# Minibinder mutations against an RNA-binding protein from Actinomycetes bacterium

Target, an RNA-binding protein: MDEWRTYSVSLVSLDSPGEVDEFYKYRGDHLPEEGEIIDVVRFLRGRRIRARVTRVDANYKPQIAATQID

Starting minibinder: SELERAIDELERAMKRAARVVFLIEQESPAARGEARRLSNAFYNTYDRKGELVELHRDDPDAQLDIVERAIDEVERILRRLRRVRRRARRAAQ

Backbone model:
């Protein structure tokens, strides 16, 4: 049974692997898959963007790494 | 605003810590577990303090205090990460 959860997202740059540009949240009833396009929001600032998932790991924060699409 | 600048400072500390985790994971498989536990710790700090900031949306002084405390916690974890990295690099010599 799936429940809505909030996951930590690190926004990373394609040009600088391993560097985090900004920190976002993803709300969903399950973790996304690599390659999936998701909507993410800055928890404290309300900004929303679209991002492509590059890494998922349920047992590690951040659970999601992604790159911004616009 | 003063709060926005404090949040920017917190996120800069988060970025520094995340980079050290990345470097440890690249450089030392033996230290990966400790680096991942510390990553969970500073992301948990960010998440918990962010929730508290939202709970105090009508109290800017409380919000600022919460963010300043979060900065201190993340910087302590960053110092631990740097020590982990130094130990791991010495062990590889």

All structures and binding outcomes here are computational predictions, not measurements.

## Ile7Met/Arg36Thr

Ile7Met/Arg36Thr was predicted to reduce affinity relative to the starting design. On the binder's first helix, Met7 kept isoleucine's packing on target Arg45 and added target Leu44, but binder Glu4 lost its backbone hydrogen bond to Arg45. On the second helix, Thr36 still lay against target Tyr60 but could not replace arginine's salt bridge to target Asp57. The lost polar contacts may have outweighed the extra packing.

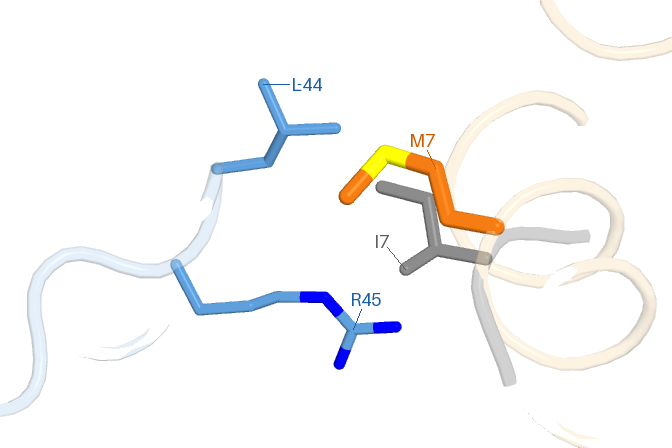
Ile7Met near target Leu44 and Arg45, with the old side chain gray, the new one orange and target residues blue. Only one of the repeated predictions is pictured each time, with dashes for its possible hydrogen bonds; the text counts only contacts that most of the models share.

## Tyr46Arg

Against the running best, still the starting design, Tyr46Arg came off worse in predicted binding. Tyr46, on the second helix, had rested on target Phe23. Arginine instead hydrogen-bonded to target Ser8 and lay against target Phe43. Binder Ala18 gained contact with target Val20, but binder Asp47 lost its salt bridge to target Lys25. A positive charge probably suited this aromatic patch poorly.

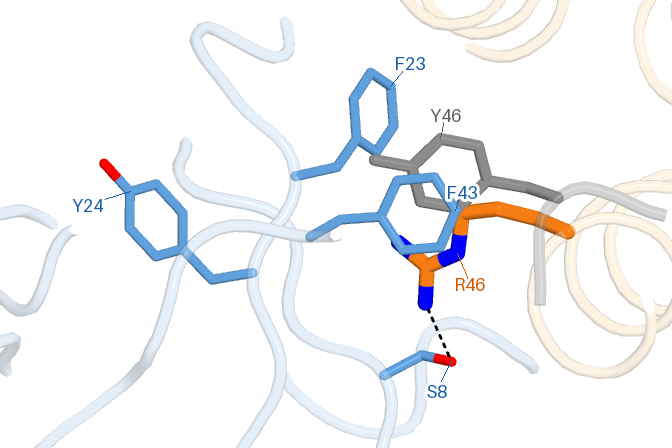
Tyr46Arg with target Ser8, Phe23 and Phe43.

## Asp8Tyr/Glu11Asp

In simulations, Asp8Tyr/Glu11Asp bound far less favorably than the running best. Both first-helix acids had paired with target arginines, Asp8 with Arg45 and Glu11 with Arg42. Tyr8 found no stable partner, while the shorter Asp11 kept its salt bridge but no longer reached target Phe23. Binder Glu4 and Ile7 also let go of Arg45, suggesting that the hold on this target loop had unravelled.

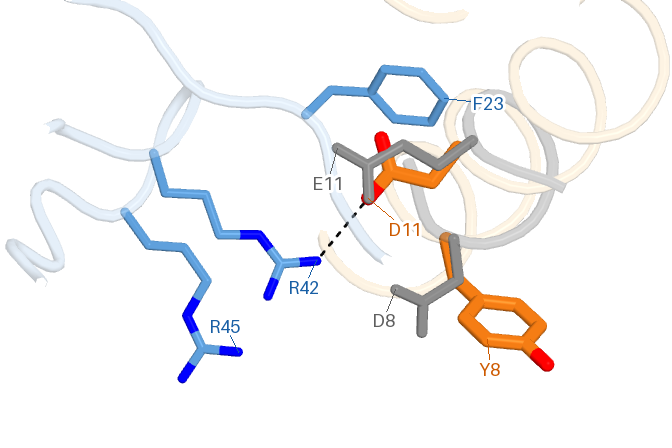
Asp8Tyr/Glu11Asp with target Phe23, Arg42 and Arg45.

## Phe22Ser/Ser39Asp

With Phe22Ser/Ser39Asp, the design was expected to be a much weaker binder. Ser22, on the first helix, lost phenylalanine's packing on target loop residues Pro17 and Gly18. Asp39, on the second, traded contact with target Tyr60 and a hydrogen bond to the target Lys61 backbone for a salt bridge to that lysine. The binder shifted, gaining contacts elsewhere but pulling its Lys15 off target Asp21. Either mutation could have been responsible.

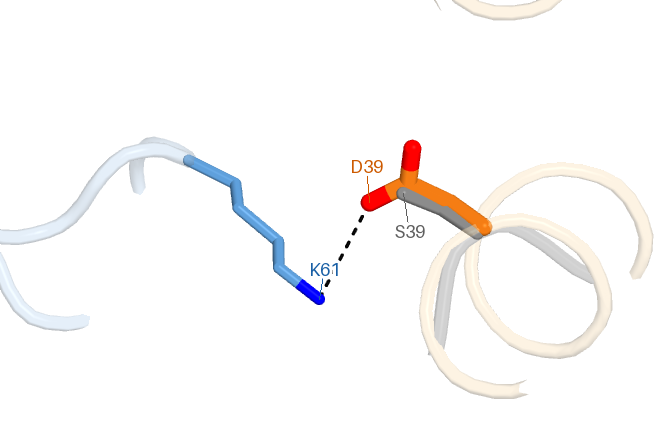
Ser39Asp near target Lys61, with the old binder laid onto the new pose.

## Arg36Ala

Arg36Ala lowered the predicted affinity. Alanine still touched target Tyr60, and the only contact lost was the salt bridge to target Asp57. This single mutant therefore suggested that a long, positive side chain was useful opposite that acidic loop residue.

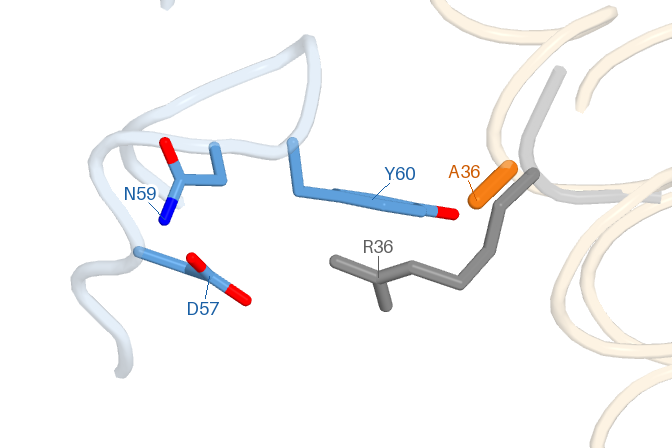
Arg36Ala with target Asp57, Asn59 and Tyr60.

## Met14Tyr

Between Met14Tyr and the running best, modelled binding favored the running best by a wide margin. Met14 had extended from the first helix onto Phe23, in a target strand. With tyrosine, no reliable binding arrangement emerged. A rigid ring may not have fitted where the flexible methionine did.

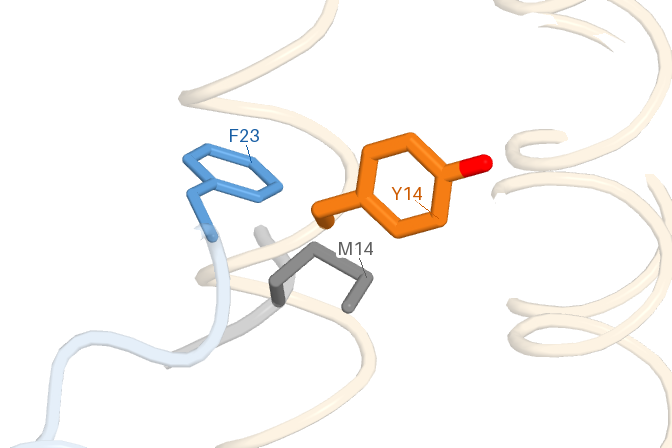
Met14Tyr beside target Phe23.

## Ser39Glu

The modelled Ser39Glu mutant bound less favorably than the running best. Glutamate lay against target Tyr60 and hydrogen-bonded to it, but serine's bond to the target Lys61 backbone disappeared, as did the salt bridge from binder Arg36 to target Asp57. Like Asp39 earlier, it lacked a hydroxyl to donate to the backbone, which may explain why the small serine suited this loop.

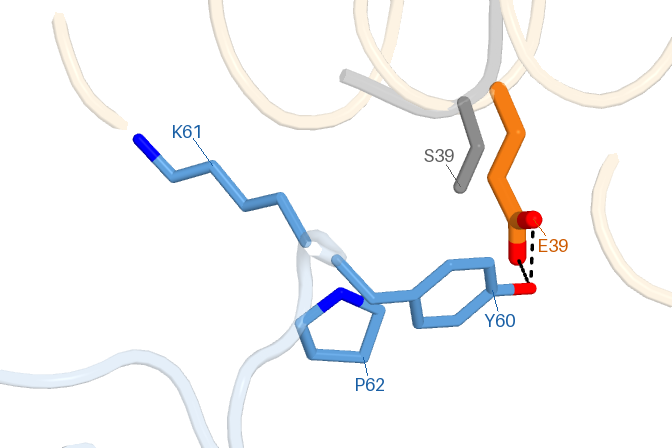
Ser39Glu with target Tyr60, Lys61 and Pro62.

## Asp47Trp/Glu54Leu

Carrying Asp47Trp/Glu54Leu on its second helix, the design was predicted to bind more weakly. Asp47 had hydrogen-bonded to target Ser8 and formed salt bridges with target Lys25 and Lys61. Tryptophan offered only packing, on target Ser8, Lys25 and Phe43. Leu54 settled against target Leu44, which glutamate had merely grazed. The new nonpolar contacts apparently did not make up for removing an acid from between the lysines.

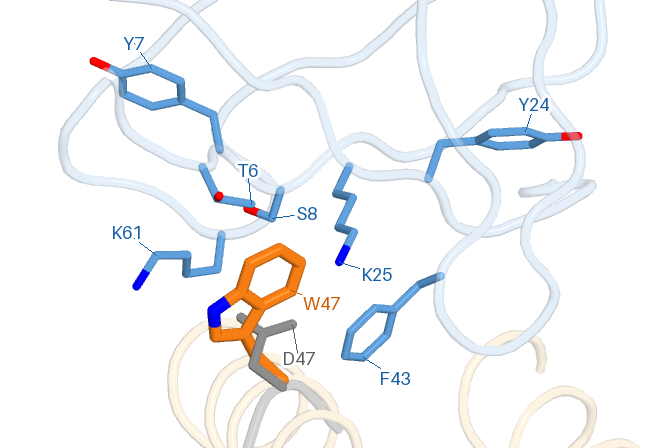
Asp47Trp with target Ser8, Lys25, Phe43 and Lys61.

## Tyr43Lys/Asn44His

Tyr43Lys/Asn44His sharply reduced predicted affinity. Tyr43, on the second helix, had hydrogen-bonded to target Ser10 and nestled against target Phe23, Lys61 and Pro62, while its neighbor Asn44 hydrogen-bonded to Lys61. Lys43 only brushed target Glu22, and His44 made no lasting contact. The binder moved and its Lys15 left target Asp21. New salt bridges, including binder Glu54 to target Arg27, seemed a poor substitute.

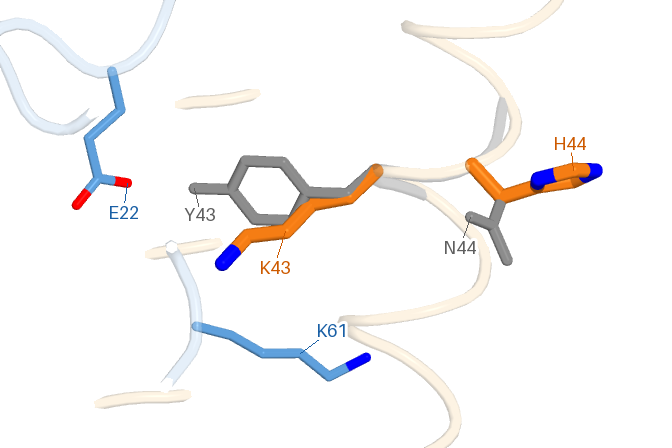
Tyr43Lys/Asn44His with target Glu22 and Lys61, the old binder laid onto the new pose.

## Ala18Pro

Ala18Pro fell far behind the running best in computed binding. Alanine had scarcely met target Gly18 and Val20, yet the mutant could not be placed on the target with confidence. Proline lacks the backbone hydrogen that a helix needs, so distortion of the first helix was a likelier cause than any lost contact.

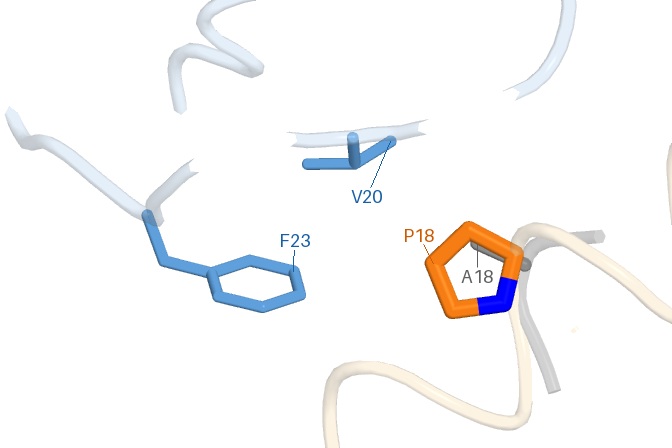
Ala18Pro near target Val20 and Phe23.

## Ile7Asp/Glu11Phe

Simulated binding was much less favorable with Ile7Asp/Glu11Phe, and the binder's position was left uncertain. The mutations removed the nonpolar side chain that lay along target Arg45 and the acid that paired with target Arg42 and touched target Phe23. Both losses were plausible causes, and this mutant could not separate them.

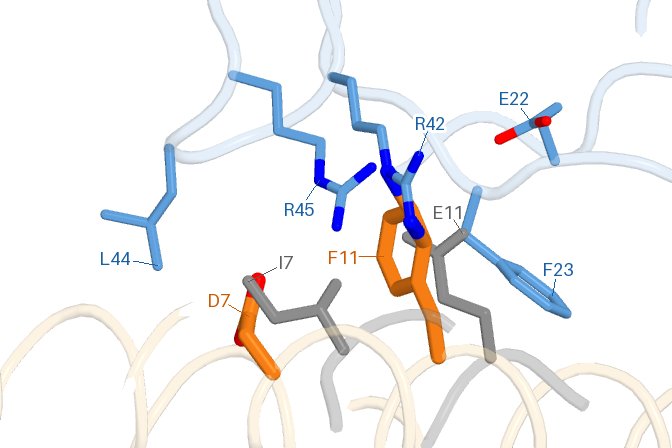
Ile7Asp/Glu11Phe with target Phe23, Arg42, Leu44 and Arg45.

## Arg19Phe/Phe22Tyr

With Arg19Phe/Phe22Tyr, the design was expected to be a stronger binder, and it became the running best. Arg19, on the first helix, had only skimmed target Gly18 and Glu19, whereas phenylalanine packed against both. Tyr22 preserved the aromatic contact with target Pro17 and Gly18. Flat rings can lie close to a loop where glycine leaves the backbone exposed, which may explain the gain, though neither mutation was tested alone.

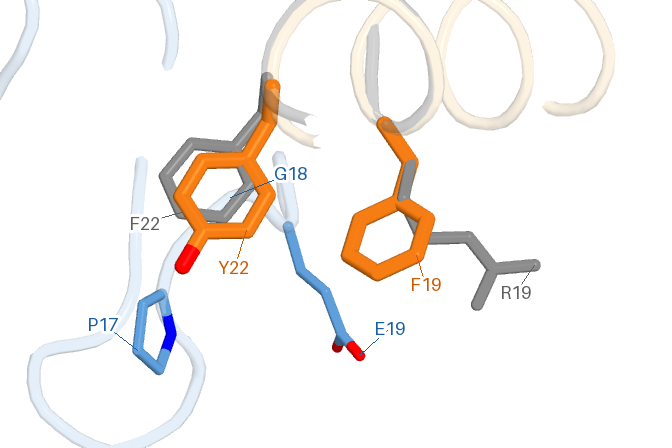
Arg19Phe/Phe22Tyr with target Pro17, Gly18 and Glu19.

## Tyr46Ile

Tyr46Ile was roughly neutral for predicted affinity and was not carried forward. In the new running best, Tyr46 touched target Phe23 and Phe43, and isoleucine kept only Phe43. Binder Glu11 left Phe23 and gained a salt bridge to target Arg45, binder Met14 reached target Phe43, and binder Tyr43 reached target Ser8. Gains and losses appeared to cancel.

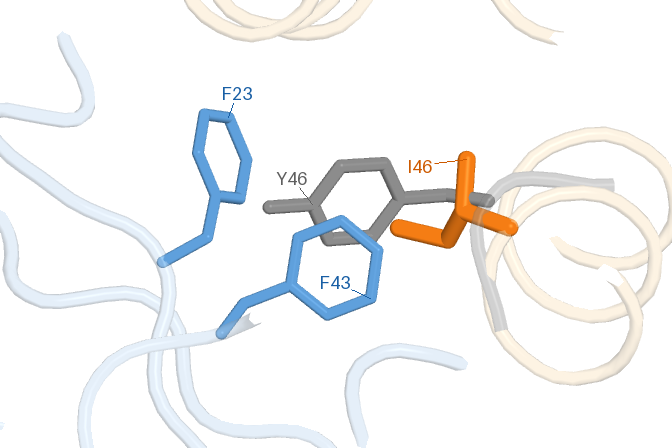
Tyr46Ile with target Phe23 and Phe43.

## Tyr43Ser

Set against Tyr43Ser, the running best held a large advantage in modelled binding. Serine touched target Lys61 and hydrogen-bonded to its backbone, but could not reach target Ser10, Phe23 or Pro62. Binder Glu11 also came away from Phe23. A hydroxyl alone apparently could not replace a ring spanning the target's strands and adjacent loop.

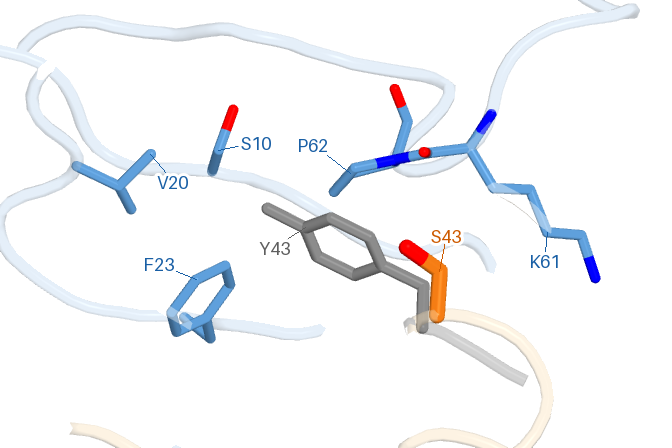
Tyr43Ser with target Ser10, Phe23, Lys61 and Pro62.

## Met14Trp

In simulations, Met14Trp bound far less favorably than the running best. As with tyrosine at this position, methionine's contact with target Phe23 gave way to a complex that could not be modelled reliably. Together, these mutants suggested that the site had little room for a bulky aromatic side chain.

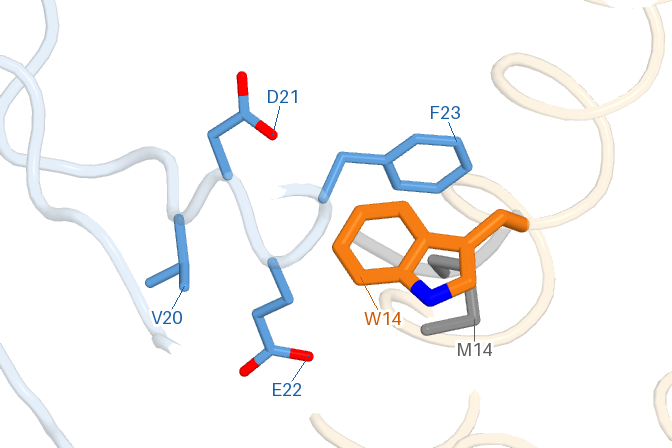
Met14Trp with target Val20, Asp21, Glu22 and Phe23.

## Tyr43Ala/Asp47Glu

Carrying Tyr43Ala/Asp47Glu, the design was predicted to be a weaker binder. Ala43 still touched target Lys61 and Pro62 but lost target Ser10 and Phe23. The longer Glu47 kept its bonds to target Ser8 and Lys61, gave up target Lys25, and extended to target Thr6, Tyr7 and the Ser8 backbone. Binder Glu4, Ile7 and Asp8 released target Arg45, while binder Leu3, Asp8 and Leu10 found target Leu44, Arg42 and Phe43, respectively. These new contacts may have cushioned the loss of the ring, but Asp47Glu was not tested alone.

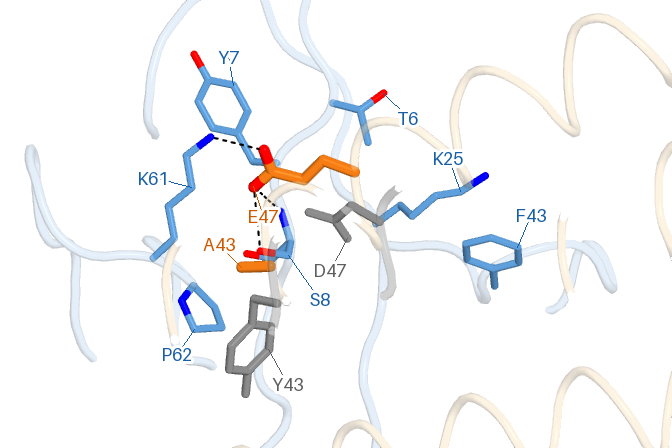
Tyr43Ala/Asp47Glu with target Ser8, Lys25, Lys61 and Pro62.

## Tyr22Met/Arg36Tyr

Tyr22Met/Arg36Tyr greatly reduced computed affinity. Met22 left target Pro17 for Gly18 and Glu19 in the same loop, and binder Phe19 lost Gly18. Tyr36 stayed against target Tyr60 but, like threonine and alanine, could not form a salt bridge with target Asp57. Binder Tyr43 also lost its hydrogen bond to target Ser10. The drop exceeded that of Arg36Ala, perhaps because both target loops were disturbed together.

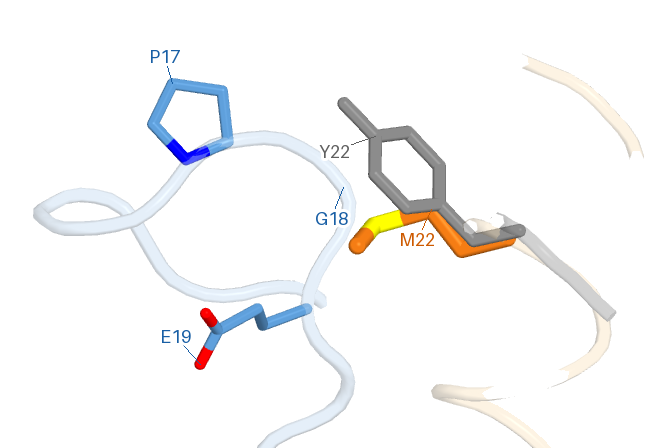
Tyr22Met with target Pro17, Gly18 and Glu19.

## Tyr46Met

In predicted binding, Tyr46Met had the advantage over the running best and replaced it. Methionine kept contact with target Phe43 and gave up target Phe23. Binder Glu11 exchanged its Phe23 contact for a salt bridge to target Arg45, binder Met14 gained target Phe43, and binder Tyr43 gained target Ser8. Isoleucine had produced the same changes without a benefit, so the contacts did not explain the difference. An unbranched, flexible side chain may simply have fitted better.

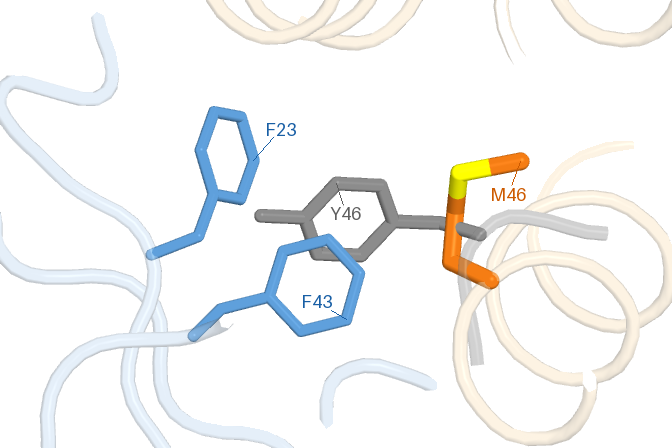
Tyr46Met with target Phe23 and Phe43.

## The final design: Arg19Phe/Phe22Tyr/Tyr46Met

The best design overall combined Arg19Phe/Phe22Tyr with Tyr46Met. It was predicted to bind far better than the starting design, and its interface was modelled with confidence.

Final minibinder: SELERAIDELERAMKRAAFVVYLIEQESPAARGEARRLSNAFYNTMDRKGELVELHRDDPDAQLDIVERAIDEVERILRRLRRVRRRARRAAQ

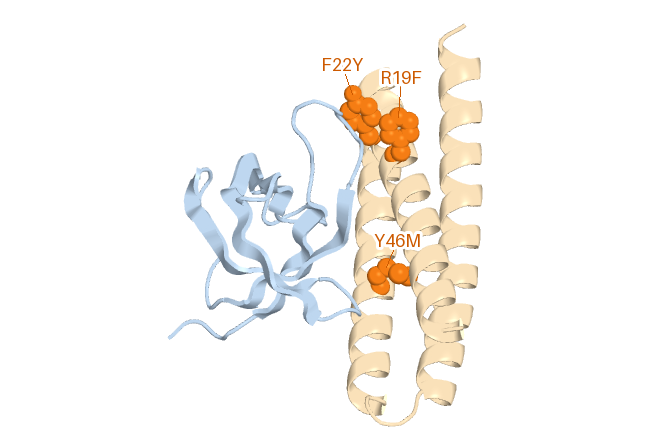
The final complex, with the target pale blue, the binder pale orange and the side chains that differ from the start as orange spheres.

## What the predictions favored against this target

Around target Phe23 and Phe43, the predictions favored nonpolar side chains of the right shape. Binder position 43 did best as tyrosine, whose ring covered Phe23 while its hydroxyl reached target Ser10, and every mutant lacking it fared worse. Methionine was preferred at binder positions 14 and 46. At the target's Pro17 to Glu19 loop, the favored arrangement was aromatic, with binder Phe19 and Tyr22 supported as a pair.

Around that center, the predictions favored complementary charges. Binder Asp8 and Glu11 faced target Arg45 and Arg42, supported by the packing of binder Ile7. Binder Asp47 sat between target Lys25 and Lys61, and binder Arg36 paired with target Asp57. The small binder Ser39 hydrogen-bonded to the target Lys61 backbone. Single mutants supported the choices at 36 and 39, whereas the evidence for 7, 8, 11 and 47 came from double mutants. Binder Glu4, Lys15, Asn40 and Val53 also contacted the target but were never varied, and Asn44 changed only alongside Tyr43.

The predictions argued against large rings at binder position 14, proline within the first helix, an acid at 39, a small side chain at 43 and arginine at 46. They also disfavored mutants that gained packing while giving up established salt bridges, so an added contact was worth judging by what it displaced.